Student: How does a minibinder hold on to a surface where hydrophobic side chains and exposed backbone lie among arginines and glutamates? That is the problem posed by this site on a STAS domain-containing protein from Streptomyces.

The target sequence is: MNANSYRLDRVHQVVELRDTADVDDMATAERHLHGLLGRSRTPAVILDLHDTHLSQAAVHLLIRARRSTERSGVFLCVTARSPQVAETLREAGLENILRVTRTLSEARERTAVCCPAAQPPLTHTVRARVRTGLYRFVCAAPKRRADVTAERR

The starting binder is: NPGETEEETIRRIKRRAFNFAENLVYYYFGGDEEDEGAEERAYADAEAMLDRLAKEGGLSDKIKQKILKKVKRYIKKLVKEARRRRAQ

This is the structural model for those sequences.
């Protein structure tokens, strides 16, 4: 597995992930990815999945990244460019936890709607309602539409 | 799913729910620290996922509750194992 990082804009760091079909050394891959995420200075990170296959080991790395960024207050999205990888993540129940999108543009839209650092710190009342368990799986992003999933079946 | 019997639907939903339970435990308990209420959140997240799967698959509440009991028992087992590994 290869990981490369670049800054997309003021809000987003992108971490490109390649060779995700096979992860031979989970501990090394996890340390490397955790290091990249820990050095991010942006309020959001996009994990950009370039391959057409995602091994179970790679799925576990994504889960650890999501946990790590939650603890550090960084908003994480995952971009699954291939329908096969998007389906793998949906079958694993991770579509909402990992905030899976299909393109970088969709990830930016998700961040604009859902990332606290991209919104004015206006109201704690709104923040409290968004924090119910529902937001963890569904996040109020308007981009989840059935027409996209119908084509991927 | 088209062409599935109820028994096949139950088997598929069980498999997905158990796989999700493993992912939840990895998420909540796979690191060095454990958040307060993590086990309770894992149960709640598993129930929410199973509610969705059962609704989509047309499963009765009785069948769903049977699956949920097994899933919760599995989560509890995995949590104990994760805590033991951390303590070593």
């Amino acid at each position: 597995m290869n990981a490369n990082s670049y800054r997309l804009d003021r809000v987003h760091q992108v971490v490109e992930l390649r060779d995700t079909a096979d992860v031979d050394d989970m501990a090394t891959a996890e340390r490397h990815l955790h290091g990249l995420l820990g050095r991010s200075r942006t309020p959001a990170v996009i994990l950009d999945l370039h391959d057409t296959h995602l091994s179970q080991a790679a799925v576990h790395l994504l889960i650890r990244a999501r946990r790590s960024t939650e603890r550090s207050g960084v908003f994480l999205c995952v971009t699954a460019r291939s329908p096969q990888v998007a389906e793998t993540l949906r079958e694993a129940g991770l579509e909402n936890i990992l905030r899976v999108t299909r393109t970088l543009s969709e990830a930016r839209e998700r961040t604009a709607v859902c990332c606290p650092a991209a919104q004015p710190p206006l109201t704690h009342t709104v923040r409290a309602r968004v924090r119910t368990g529902l937001y963890r799986f569904v996040c109020a992003a308007p981009k989840r539409r059935a027409d996209v999933t119908a084509e991927r079946r | 799913n088209p062409g599935e019997t109820e028994e096949e639907t139950i088997r598929r939903i069980k498999r997905r729910a158990f796989n999700f339970a493993e992912n939840l435990v990895y998420y909540y308990f796979g690191g060095d620290e454990e958040d307060e209420g993590a086990e309770e959140r894992a149960y709640a997240d598993a129930e929410a996922m199973l509610d969705r799967l059962a609704k989509e698959g047309g499963l009765s509440d009785k069948i769903k509750q049977k699956i949920l009991k097994k899933v919760k028992r599995y989560i509890k087992k995995l949590v104990k194992e994760a805590r033991r590994r951390r303590a070593q």

Tutor: It has to cover nonpolar atoms without stranding charges or hydrogen-bonding groups. All structures and outcomes here are computed predictions, and none is a laboratory measurement. Each design changes the binder and is compared with the baseline, the best design so far.

Student: The first design makes R16H and Y26M in helix 1. Arg16 forms a salt bridge with target Glu91, close to Arg90, while Tyr26 rests against target His60, Ile63 and Arg64. What happens?

Tutor: The pair is predicted to stabilize the complex and becomes the baseline. The binder shifts, with His16 touching Glu91 and Met26 covering His60 and Ile63. Less charge repulsion or a more flexible side chain could help, but this design cannot separate them.

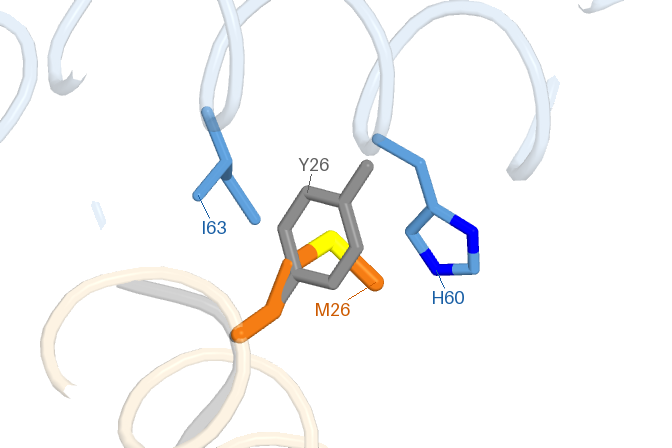
Y26M beside target His60 and Ile63, with the old binder laid onto the new pose: old side chain gray, new one orange, target residues blue. In every panel, a dashed line is a polar contact in that particular model; the description keeps to bonds found in a majority of the models.

Student: What about M26F, replacing the methionine that lies on target His60 and Ile63?

Tutor: That is a poorer predicted binder, so Met26 stays. Phe26 also reaches target Arg64, but the pose moves. A rigid ring may fit less comfortably despite touching more.

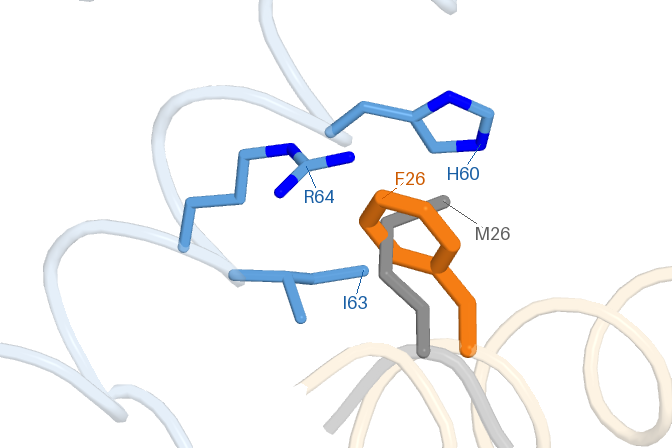
M26F with target His60, Ile63 and Arg64.

Student: And M26Y at that same patch, together with M49L in helix 2, where Met49 touches target Gly93?

Tutor: It is expected to be a much weaker binder. In a shifted pose, Tyr26 regains its original contacts and hydrogen-bonds to target Arg64, while Leu49 still meets Gly93. The ring is again suspect, though leucine may share the blame.

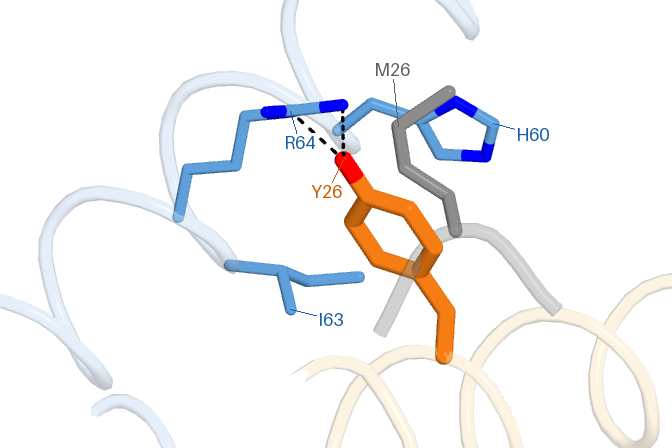
M26Y with target His60, Ile63 and Arg64.

Student: Binder Asn23, in helix 1, touches target Ile63 and hydrogen-bonds to the Ala92 backbone. What if N23M accompanies M26T, at the His60 and Ile63 contact?

Tutor: Together they are predicted to destabilize the complex greatly. No reliable pose emerges, so losing the backbone bond or the methionine's packing remains only a possible cause.

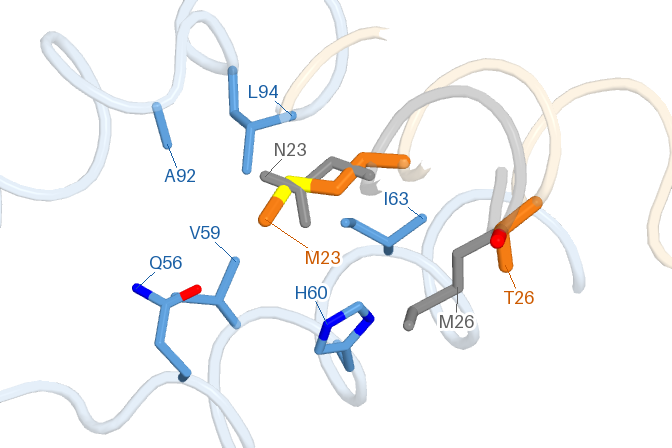
N23M and M26T with target residues including His60, Ile63 and Ala92.

Student: How do F20E and A48M fare? Phe20 in helix 1 lies against target Gly93, and Ala48 in helix 2 has no lasting contact.

Tutor: They give a far poorer predicted binder, which cannot be placed with confidence. Burying a carboxylate against the target's backbone could be costly, but neither change is isolated.

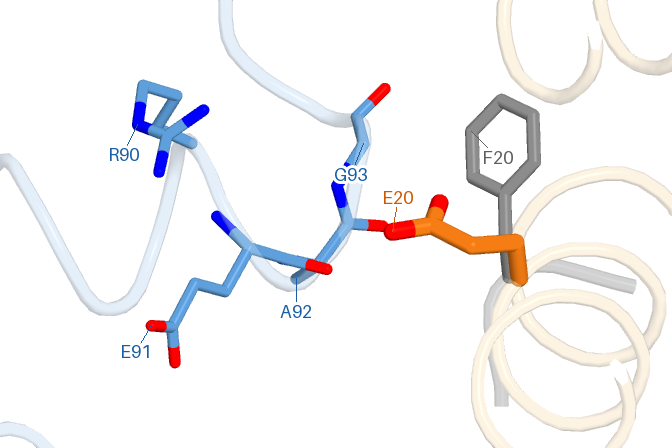
F20E with target Arg90, Glu91, Ala92 and Gly93.

Student: Consider Y27I and Y28W in helix 1. Tyr27 contacts target Ile63, Arg66, Arg67 and Ile97, and both tyrosines make backbone hydrogen bonds to Arg67.

Tutor: A much weaker binder is expected, again without a trustworthy pose. Short, branched isoleucine may fail to span the surface Tyr27 covers, although the tryptophan could also matter.

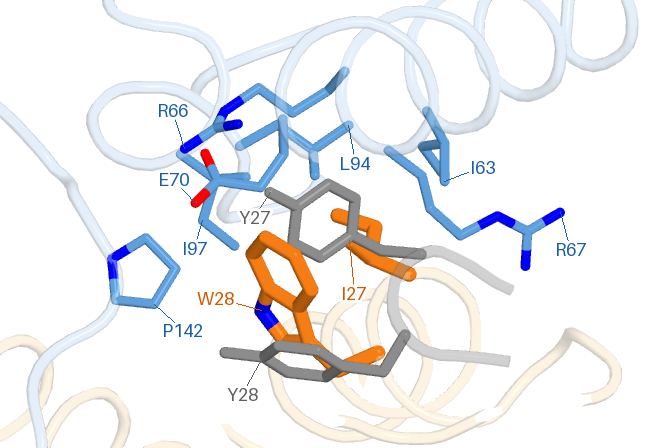
Y27I and Y28W with target residues including Ile63, Arg66, Arg67 and Ile97.

Student: What does H16R do, given that His16 touches target Glu91?

Tutor: It yields a better predicted binder and the new baseline. The pose shifts, and Arg16 meets Glu91 while sitting near the like charge of target Arg90, so the contacts don't readily explain the gain. Only Y26M now differs from the start, which credits the earlier improvement to methionine.

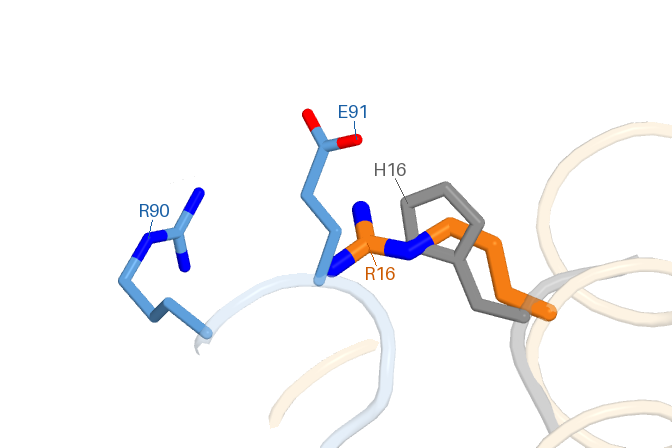
H16R with target Arg90 and Glu91.

Student: Binder Glu33, in a loop, forms a salt bridge with target Arg71, while Glu40 in helix 2 has no steady partner. What about E33D with E40R?

Tutor: Predicted binding is about the same, and the baseline stays. The binder shifts, and Asp33 pairs with both target Arg67 and Arg71, while Arg40 stays unengaged. Water may compete well enough that another salt bridge adds little.

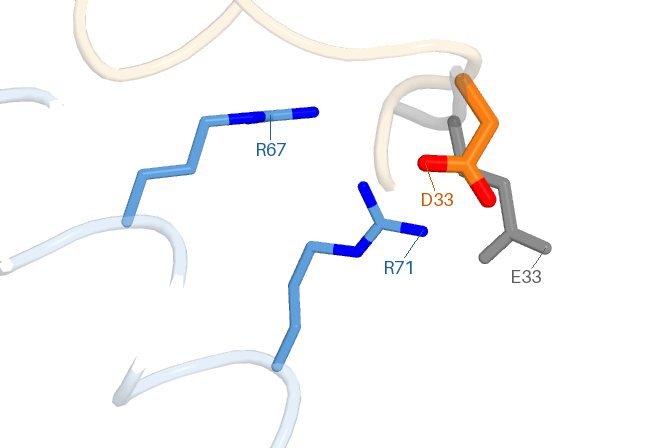
E33D with target Arg67 and Arg71.

Student: Suppose E33D, at that Arg71 bridge, comes instead with D51E, where Asp51 in helix 2 has no regular target contact?

Tutor: The complex's predicted stability is essentially unchanged. Asp33 again bridges both arginines, and Glu51 finds no partner, suggesting that either acid serves at position 33.

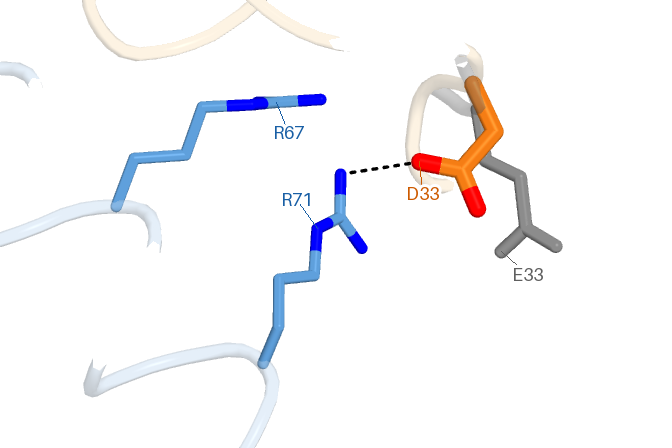
E33D beside target Arg67 and Arg71.

Student: What of M26D with G31D? Met26 covers target His60 and Ile63, and the loop's Gly31 just grazes target Arg67.

Tutor: This is expected to be neither a stronger nor a weaker binder, so neither change is kept. In a shifted pose, Asp26 still touches Ile63, hydrogen-bonds to His60 and pairs with target Arg64, while Asp31 bridges to Arg67 and Arg71. These polar contacts may offset the lost methionine packing.

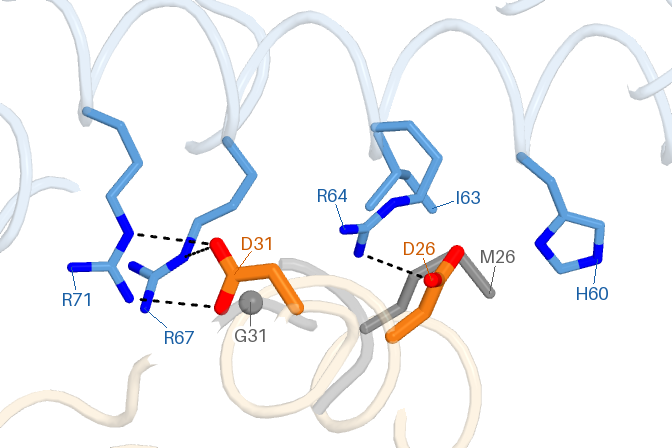
M26D and G31D with target His60, Ile63, Arg64, Arg67 and Arg71.

Student: And N23M alone, replacing the asparagine that meets target Ile63 and the Ala92 backbone?

Tutor: It is predicted to destabilize the complex severely. Met23 reaches target Val59, Ile63 and Leu94, but the pose moves and the hydrogen bond disappears. Added hydrophobic contact apparently cannot replace that anchor.

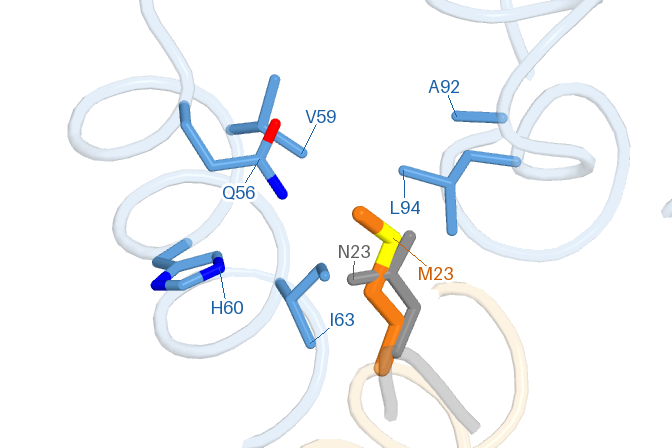
N23M with target residues including Val59, Ile63, Ala92 and Leu94.

Student: How about M49F, where Met49 rests on target Gly93?

Tutor: This is expected to be a stronger binder, and it becomes the baseline. Phe49 stays on Gly93, and binder Arg52 gains a salt bridge with target Glu95. Glycine leaves its backbone accessible, and a flat ring plausibly covers it well.

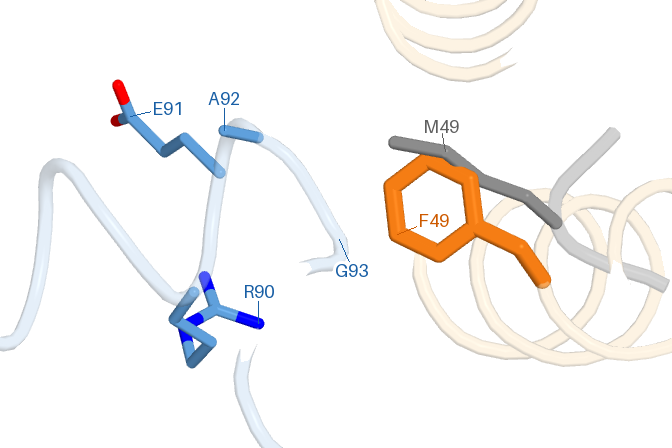
M49F with target Arg90, Glu91, Ala92 and Gly93.

Student: What comes of K14M and A38D? Neither Lys14 in helix 1 nor Ala38 in helix 2 consistently touches the target.

Tutor: An equally good predicted binder, roughly, so the baseline holds. The new residues also lack steady contacts, which probably explains it.

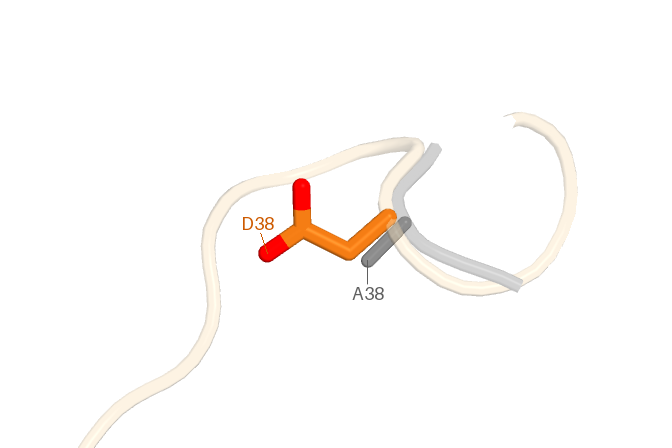
A38D, with no target residue near enough to draw.

Student: In this baseline, Glu33 has its salt bridge with target Arg71 and a backbone hydrogen bond to Arg67. What does E33Q do?

Tutor: It is predicted to leave stability about where it is. Gln33 keeps the backbone bond and loses the bridge, so that charge seems dispensable.

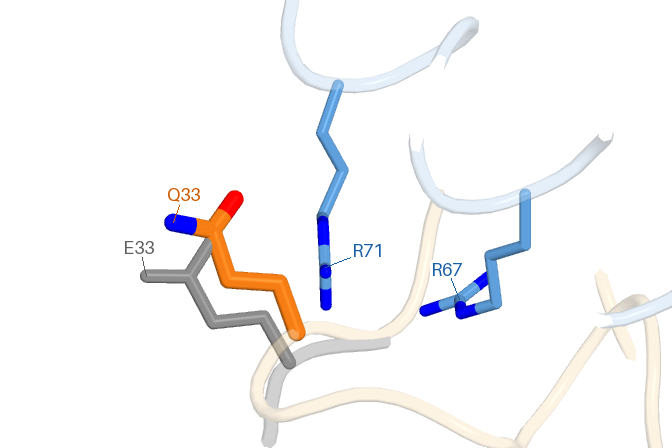
E33Q with target Arg67 and Arg71.

Student: And F20V, replacing the helix 1 ring on target Gly93?

Tutor: Expected binding hardly differs, and Phe20 stays. As the pose adjusts, Val20 touches target Ala92 and Gly93, and binder Phe49 reaches target Glu91. A smaller nonpolar residue seems sufficient, at least with Phe49 present.

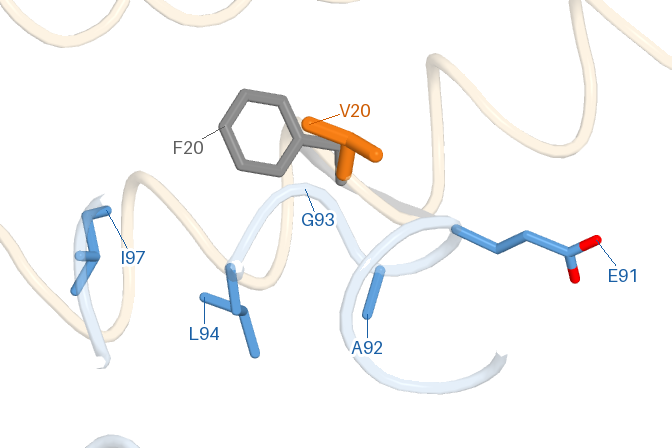
F20V with target residues including Glu91, Ala92 and Gly93.

Student: What about Y28W alone, where Tyr28 makes a backbone hydrogen bond to target Arg67?

Tutor: It is a comparable predicted binder and is not carried forward. Trp28 leans on target Arg144 instead, while Arg67 gains a salt bridge with binder Asp35 and loses its bond to binder Glu33. This tolerance points to Y27I as the likely problem in the earlier pair, though the baseline differs.

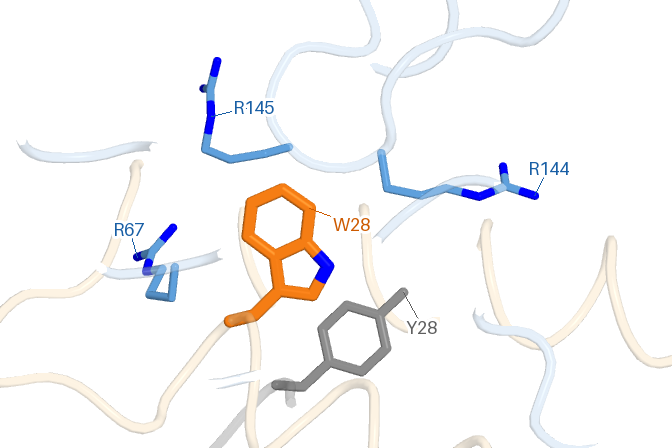
Y28W with target Arg67, Arg144 and Arg145.

Student: Asn23 now touches target Ile63 and Leu94 as well as bonding to the Ala92 backbone. What happens with N23I?

Tutor: A weaker binder is expected. Ile23 keeps both nonpolar contacts but cannot make the hydrogen bond, and new contacts from binder Phe20, Tyr27 and Phe49 don't compensate. As with methionine, the missing bond is the likely cause.

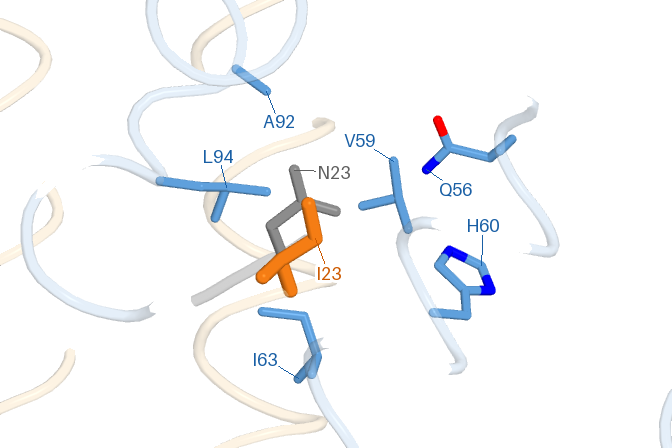
N23I with target residues including Ile63, Ala92 and Leu94.

Student: Which design is best overall?

Tutor: The one carrying Y26M and M49F, a far better predicted binder than the start, with a confidently modelled interface.

Its sequence is: NPGETEEETIRRIKRRAFNFAENLVMYYFGGDEEDEGAEERAYADAEAFLDRLAKEGGLSDKIKQKILKKVKRYIKKLVKEARRRRAQ

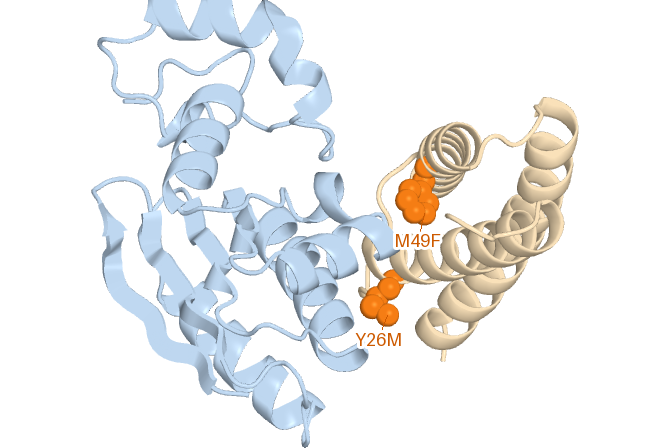
The whole final complex, with the target pale blue, the binder pale orange and the changed side chains, Met26 and Phe49, as orange spheres.

Student: So what does this target want from a binder?

Tutor: The predictions favor a helix lying across target Ile63. On it, binder Asn23 hydrogen-bonds to the target's Ala92 backbone, flexible Met26 covers target His60 and Ile63, and Tyr27 probably supplies broad packing. Over target Gly93 they favor nonpolar cover, with phenylalanine at binder position 49 and phenylalanine or valine at 20. At binder position 16, beside target Glu91, they prefer arginine to histidine.

They disfavor hydrophobic replacements for Asn23 and aromatic rings at 26. Less certainly, since the changes come paired, they disfavor an acid at 20 or isoleucine at 27. Extra salt bridges from the binder's loop to target Arg67 and Arg71 bring no clear predicted gain.